The target was a bacterial ferritin.

Target sequence: MNANVSLLLNEQINKEFYSAYLYLDFANYYAAVGLDGFENWYRVQAQEERDHAMLFCQYLQNNGEGVTFEAIAKPEWERGDHMAPLKRALEHEMLVTASINAIYAAAYESGTSAPCRCWTGSSRNRVRRRRTPLTSLPRWICSAVTARGCIC

Starting minibinder sequence: DDEFLEVLSFFIRKMLRGKAPVTKESLKDLIEFAEDPEVFLDVFKQNVEPLPSPEFIKLIKEAVAEVTGDEEAAEELVEGAMEEIEEEEEEEQ

Predicted structure:
């Protein structure tokens, strides 16, 4: 695996754990103000972001790459009104999408001019038979961790 | 407020695409943030890709009824919005 791609994937682990931590802070805010719908929403989202971090760890390990954990930043956001966590979440999702697209761009540049391959879901047999595409990242990374899906 | 409408559109699209859980409670919170069920429904109509399932529509009706306190008015309001979605689809063909 290209060293820059491996570095970006490791940095993404930290960003996914940060997302989980940020969304737990949102859930705690909404619990305190009695908005149970958004409390539950962000508790579920926090758990999904943790699961995304684990997928990146497994992908690196399956490719014989080291995994490095760094300090997770304190969630910092301006409280204000009940819209504040929603606005911060929208902004954060845009940043996560951009970071994922940067990883795909780096993986594409490090390989030959191979066509972009789309992962067609969670086929374990396909993953094990291929082991890992040498020149591109699986599309599930984009679908699993962003609201938009990947640019291919 | 354009930023408010952007946030509302973003969450509606996430729900429609199966990227976020759809519950009566989360829909009720969105409707209350819109301050008016009609504002919520106007934004919803602009973001129906994919089209909502019957279960999703049922949850919207329940959420609007809880916010307004009037189940019959909520049903009429939501069904009117769904008819507009169907009419726009026919005109595009």

All structures and outcomes below were computed, and none has been tested experimentally.

Design 1 carried Glu3Gly + Phe4Ala in the binder's first helix, where Glu3 had formed a salt bridge with target Lys87 and Phe4 had rested against target Met83. The predicted affinity showed a decline from the starting design, which remained the running best. The variant could not be placed reliably on the target. Loss of the aromatic ring or glycine's tendency to loosen a helix may have contributed, but the mutations were not separated.

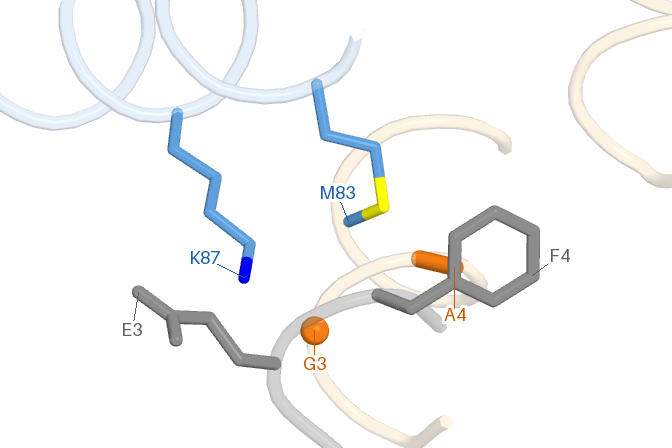
Glu3Gly + Phe4Ala near target Met83 and Lys87, with old side chains in gray, new ones in orange and target residues in blue. The close-ups each come from a single predicted structure, whose polar contacts are dashed; the text follows the consensus of the predictions, so the two can differ.

Design 2 introduced Phe11Met in the first helix, replacing a ring that had contacted target Trp41, Tyr42 and Leu86. Following this mutation, the binder was predicted to bind much more tightly, and it became the running best. Met11 kept the contacts with Trp41 and Leu86 and exchanged Tyr42 for Phe38. A slender, flexible hydrophobic side chain probably fitted among these bulky target residues more easily than a rigid ring.

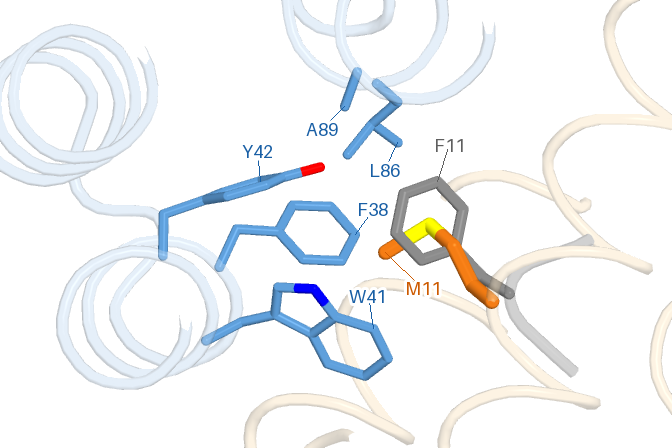
Phe11Met with target Phe38, Trp41, Tyr42, Leu86 and Ala89.

Design 3 added Met15Arg one helical turn farther along, where Met15 had lain against target Trp41. Relative to the running best, the predicted affinity was greatly lowered. No reliable binding arrangement emerged. Although arginine can stack on tryptophan, the result suggested that this site favored an uncharged, hydrophobic partner.

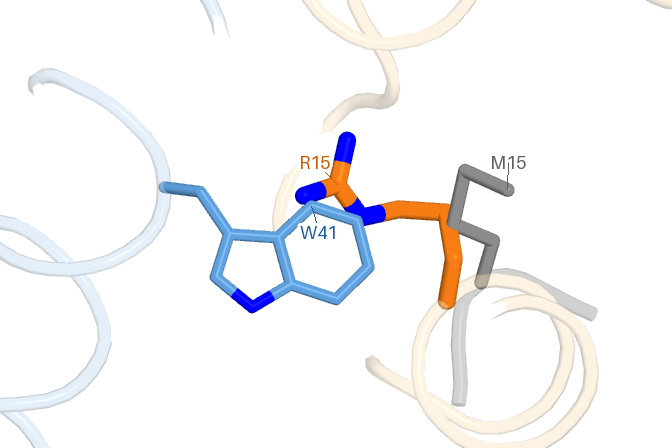
Met15Arg beside target Trp41, with the variant laid onto the earlier design's pose.

Design 4 combined Val7Trp + Lys14Met, both in the first helix. Val7 had sat against target Met83, Leu86 and Lys87, while Lys14 had formed a salt bridge with Glu93, hydrogen-bonded to Gln45 and touched Ala147. Modeling suggested that the binder lost much of its affinity for the target. The binder shifted, with Trp7 meeting target Leu35, His82 and Met83, and Met14 only grazing Leu86 and Leu90. Binder Glu3 and Phe4 lost their contacts with Lys87 and Met83, respectively. The large indole may have displaced the helix, and methionine could not replace lysine's polar bonds, but their shares of the loss were unresolved.

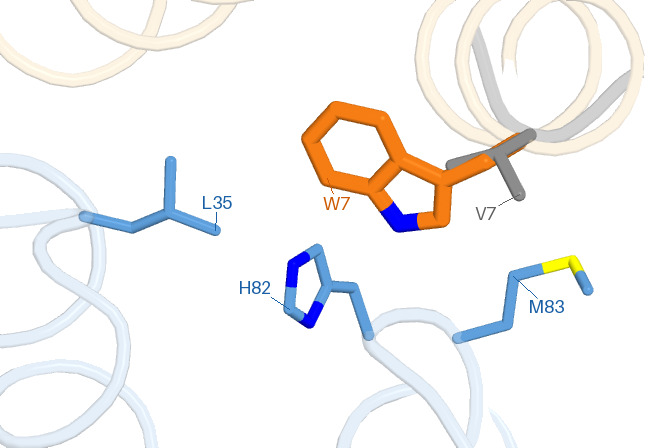
Val7Trp with target Leu35, His82 and Met83, with the old binder laid onto the new pose.

Design 5 made the mutation Phe10Tyr at a first-helix position that had contacted target Leu90 and Glu93. In terms of predicted binding, it was neither a gain nor a loss, and it was not retained. Tyr10 kept both partners, although binder Val7 lost touch with Met83. The ring apparently did the same work with or without a hydroxyl group.

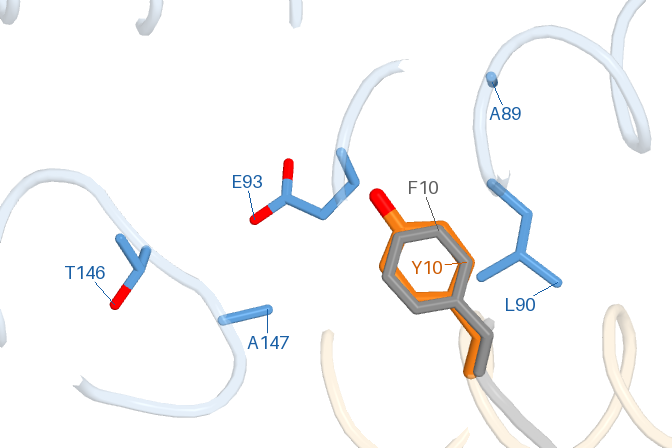
Phe10Tyr with target Ala89, Leu90, Glu93, Thr146 and Ala147.

Design 6 carried Val7Ala, shortening the side chain that had rested on target Met83, Leu86 and Lys87. The target was predicted to be bound less well than by the running best. Ala7 touched Leu86 and Leu90 but no longer reached Met83 or Lys87, and a new salt bridge from binder Asp1 to Lys87 did not compensate. A methyl group was probably too small to fill the space that valine had occupied.

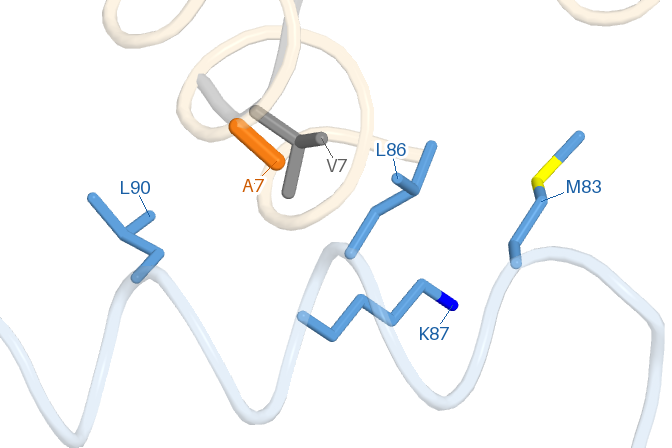
Val7Ala with target Met83, Leu86, Lys87 and Leu90.

Design 7 paired Phe10Tyr + Arg17Glu in the first helix. Phe10 had contacted target Leu90 and Glu93, and Arg17 had hydrogen-bonded to the backbone of target Ala147. The affinity prediction was a decline from the running best. Tyr10 preserved the ring's contacts, whereas Glu17 made no lasting contact with the target. Because Phe10Tyr alone had been neutral, Arg17Glu was the likely cause. Glutamate could not donate arginine's hydrogen bond, but the contacts did not establish whether that loss or the new negative charge mattered.

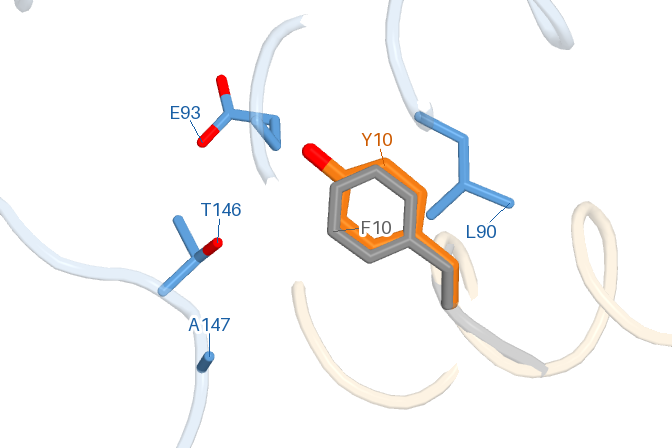
Phe10Tyr with target Leu90, Glu93, Thr146 and Ala147.

Design 8 combined Arg17Ala + Pro50Glu. Arg17 had bonded to the target's Ala147 backbone, while Pro50, in a binder loop, had made no persistent contact. Following these mutations, the binder was expected to bind about as tightly as the running best, which stayed unchanged. Ala17 only brushed Ala147, and Glu50 did not engage the target. Unless the mutations offset each other, the hydrogen bond was dispensable, and the decline in design 7 more likely reflected glutamate itself.

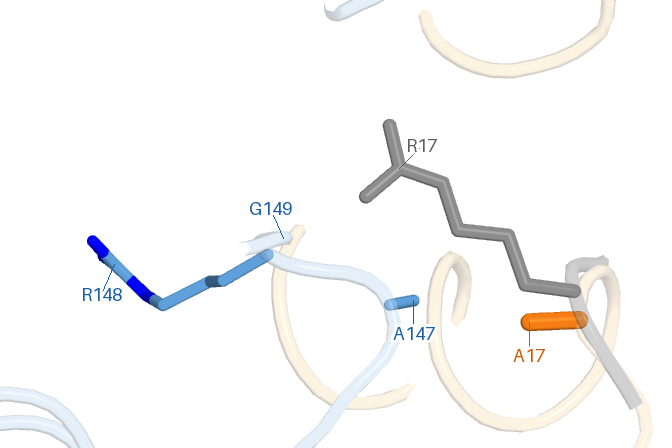
Arg17Ala with target Ala147, Arg148 and Gly149.

Design 9 introduced Arg13Ile in the first helix, where Arg13 had lain close to the like charge of target Arg148. Relative to the running best, the computed affinity was neither raised nor lowered, and the mutation was not kept. Ile13 made only glancing contact with Ala147 and Arg148, and binder Lys19 gained a hydrogen bond to the backbone of target Ala144. Any repulsion between the arginines was probably weak, since flexible side chains at the edge of an interface can be screened by water.

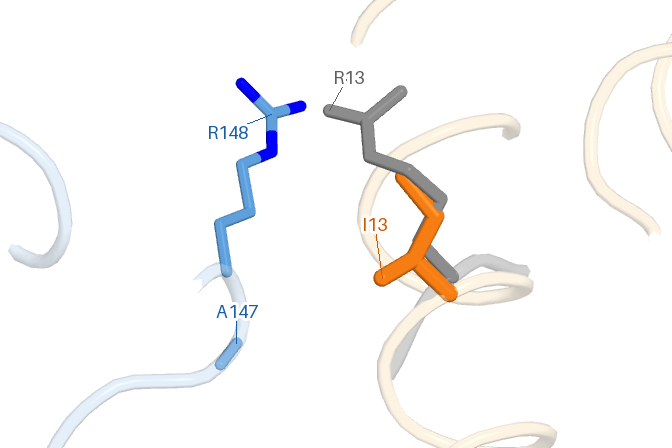
Arg13Ile with target Ala147 and Arg148.

Design 10 carried Glu3Ser, replacing the binder's salt-bridge partner for target Lys87. Modeling suggested that the binder retained its affinity, and the running best was unchanged. Ser3 lay at the limit of contact with Met83 and Lys87. The salt bridge therefore seemed to contribute little, which pointed to Phe4Ala or to glycine's effect on the helix as the likelier problem in design 1.

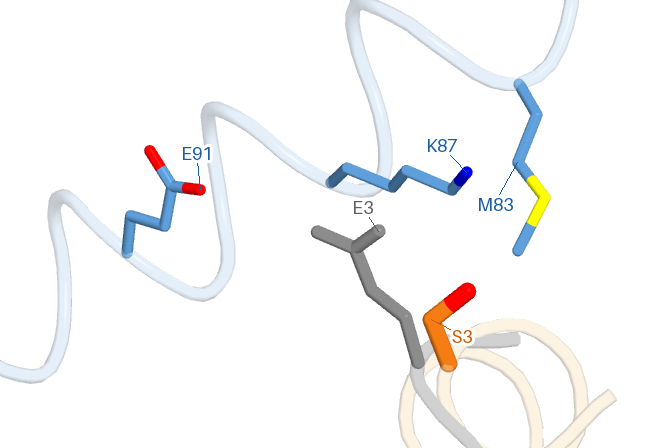
Glu3Ser with target Met83, Lys87 and Glu91.

Design 11 combined Ala20Leu + Asp29Ile. Ala20, in the loop after the first helix, had touched target Trp41. Asp29, in the second helix, had contacted Leu35 and Phe38 and hydrogen-bonded to the backbone of Gly37 and Phe38. In terms of predicted binding, this was a large step backward from the running best. The complex had no dependable predicted arrangement. Isoleucine could not accept aspartate's hydrogen bonds and leucine may have crowded the loop, though neither effect was isolated.

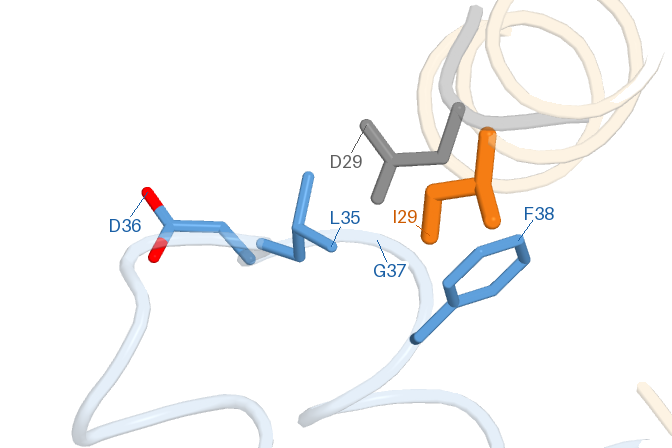
Asp29Ile with target Leu35, Asp36, Gly37 and Phe38, with the variant laid onto the earlier design's pose.

Design 12 introduced Val7Glu at the binder position facing target Met83, Leu86 and Lys87. The target was predicted to be bound far worse than by the running best. Glu7 contacted only Leu86 and formed no salt bridge with Lys87. Placing a carboxylate against this largely nonpolar patch was probably costly. Together with the alanine and tryptophan variants, this suggested a preference for a hydrophobic side chain of moderate size.

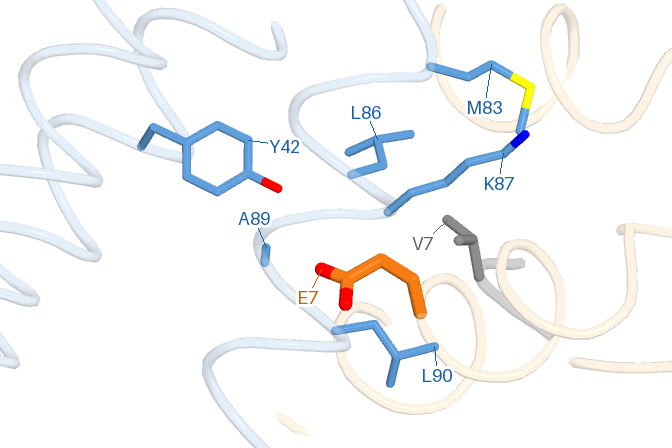
Val7Glu with target Tyr42, Met83, Leu86, Lys87, Ala89 and Leu90.

Design 13 carried Ala20Ser + Asp29Ile, again altering the loop residue beside target Trp41 and the aspartate bonded to the backbone of target Gly37 and Phe38. The predicted affinity showed a steep decline from the running best. Ser20 contacted Trp41 and Val44 and hydrogen-bonded to Gln45 and Glu48, while binder Lys14 and Lys19 lost their bonds to Gln45. Ile29 still touched Leu35 and Phe38 but made no hydrogen bonds. Both designs containing Asp29Ile had fared poorly, making it the main suspect, although it was never tested alone. Aspartate is well suited to capping exposed backbone NH groups near the start of a helix, and it probably did so here.

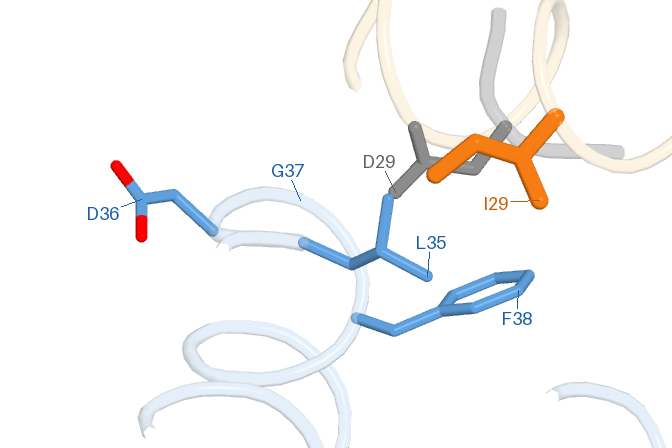
Asp29Ile with target Leu35, Asp36, Gly37 and Phe38.

Design 14 made the mutation Lys14Tyr, replacing the lysine that had paired with target Glu93, bonded to Gln45 and touched Ala147. Following this mutation, the binder was predicted to bind much less tightly. Tyr14 contacted Trp41, Gln45, Glu93 and Ala147 and hydrogen-bonded to Glu93, but the salt bridge was gone. Binder Phe33 also lost contact with target Leu35 and His82. As with methionine in design 4, a neutral residue appeared to be a poor substitute for a positive charge opposite Glu93.

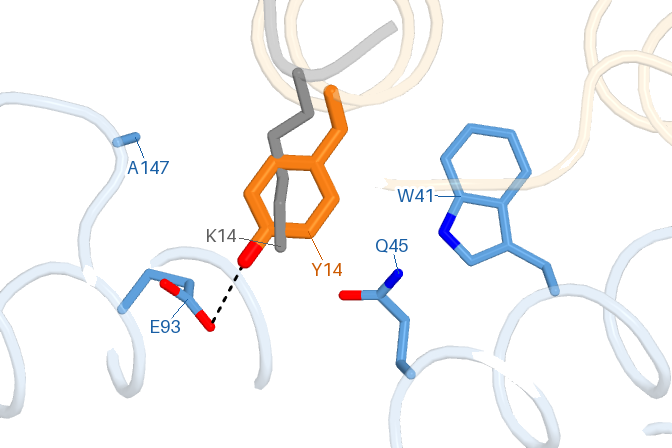
Lys14Tyr with target Trp41, Gln45, Glu93 and Ala147.

Design 15 combined Ala20Thr + Gln46Glu. Ala20 had touched target Trp41, while Gln46, in the binder's third helix, had no lasting target contact. Relative to the running best, the predicted affinity was raised, and both mutations were carried forward. Thr20 contacted Trp41, Val44 and Gln45, hydrogen-bonded to Gln45 and Glu48, and also bonded to Glu48 through its backbone. Glu46 did not engage the target. The binder shifted, so that Lys14 bonded to Thr146 instead of Gln45, Glu3 replaced Phe4 against Met83, Phe10 reached Ala89 and Met11 left Phe38. Threonine's hydroxyl and methyl groups plausibly suited this partly polar patch, though a contribution from Gln46Glu could not be excluded. Ser20 had made similar bonds in design 13, where Asp29Ile may have masked any benefit.

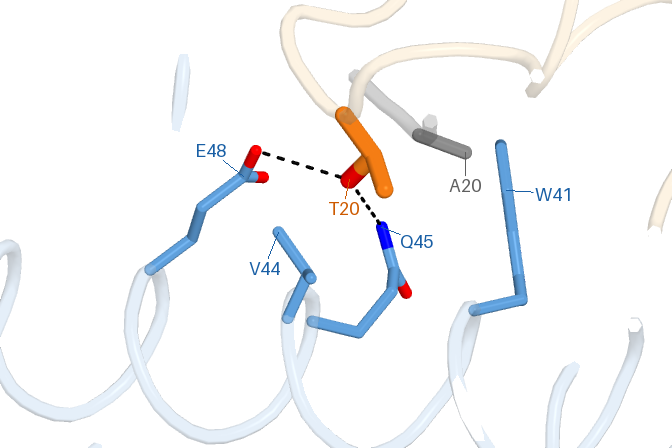
Ala20Thr with target Trp41, Val44, Gln45 and Glu48, with the old binder laid onto the new pose.

Design 16 carried Leu30Phe + Glu49Phe. Leu30, in the second helix, had rested against target Phe38, and Glu49, in a loop, formed a salt bridge with target Arg148 in the running best. Modeling suggested that the binder lost a great deal of affinity. Phe30 contacted Phe38 and Trp41, but Phe49 had no stable partner. Binder Lys14 lost its bond to Thr146, and binder Arg13 came close to the like charge of Arg148. Loss of the salt bridge or crowding by the larger ring at position 30 could each have been responsible.

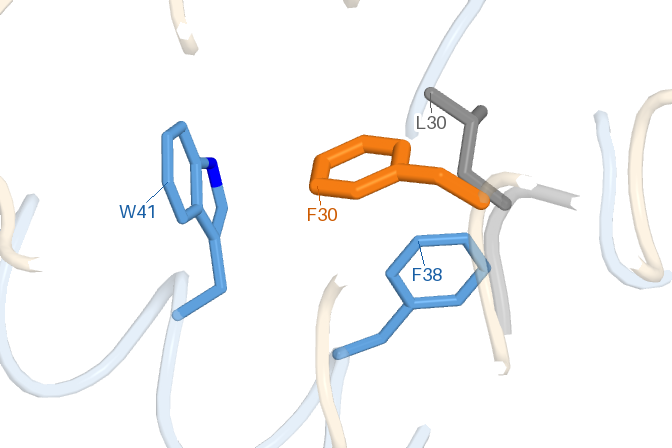
Leu30Phe with target Phe38 and Trp41.

The best design overall was design 15, which carried Phe11Met + Ala20Thr + Gln46Glu. It had a confidently modeled interface and was predicted to bind far better than the starting design.

Final sequence: DDEFLEVLSFMIRKMLRGKTPVTKESLKDLIEFAEDPEVFLDVFKENVEPLPSPEFIKLIKEAVAEVTGDEEAAEELVEGAMEEIEEEEEEEQ

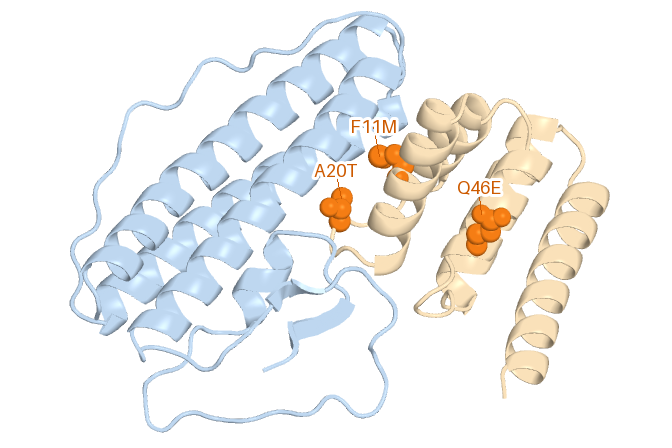
The final complex, with the target in pale blue, the binder in pale orange and the side chains that differ from the start as orange spheres.

Overall, the predictions favored close-fitting hydrophobic side chains against the target surface formed by Phe38, Trp41, Met83, Leu86 and Leu90. On the binder, these were valine at position 7, an aromatic ring at 10, and methionine at 11 and 15, with Leu30 and Phe33 contributing from the second helix. Around this core, they favored a positive Lys14 opposite target Glu93, Asp29 against the backbone of Gly37 and Phe38, and a small hydroxyl-bearing Thr20 near Gln45 and Glu48. Glu49 opposite target Arg148 may also have helped, although the evidence for positions 20, 29 and 49 came only from paired mutations.

Binder positions 3, 13 and 17 tolerated serine, isoleucine and alanine, respectively, without a predicted gain. The predictions argued against charge at 7 or 15, a much smaller or possibly much larger residue at 7, a neutral residue at 14 and glutamate at 17. They also disfavored trimming positions 3 and 4 together to glycine and alanine, and trading the polar bonds at 14 and 29 for hydrophobic contact.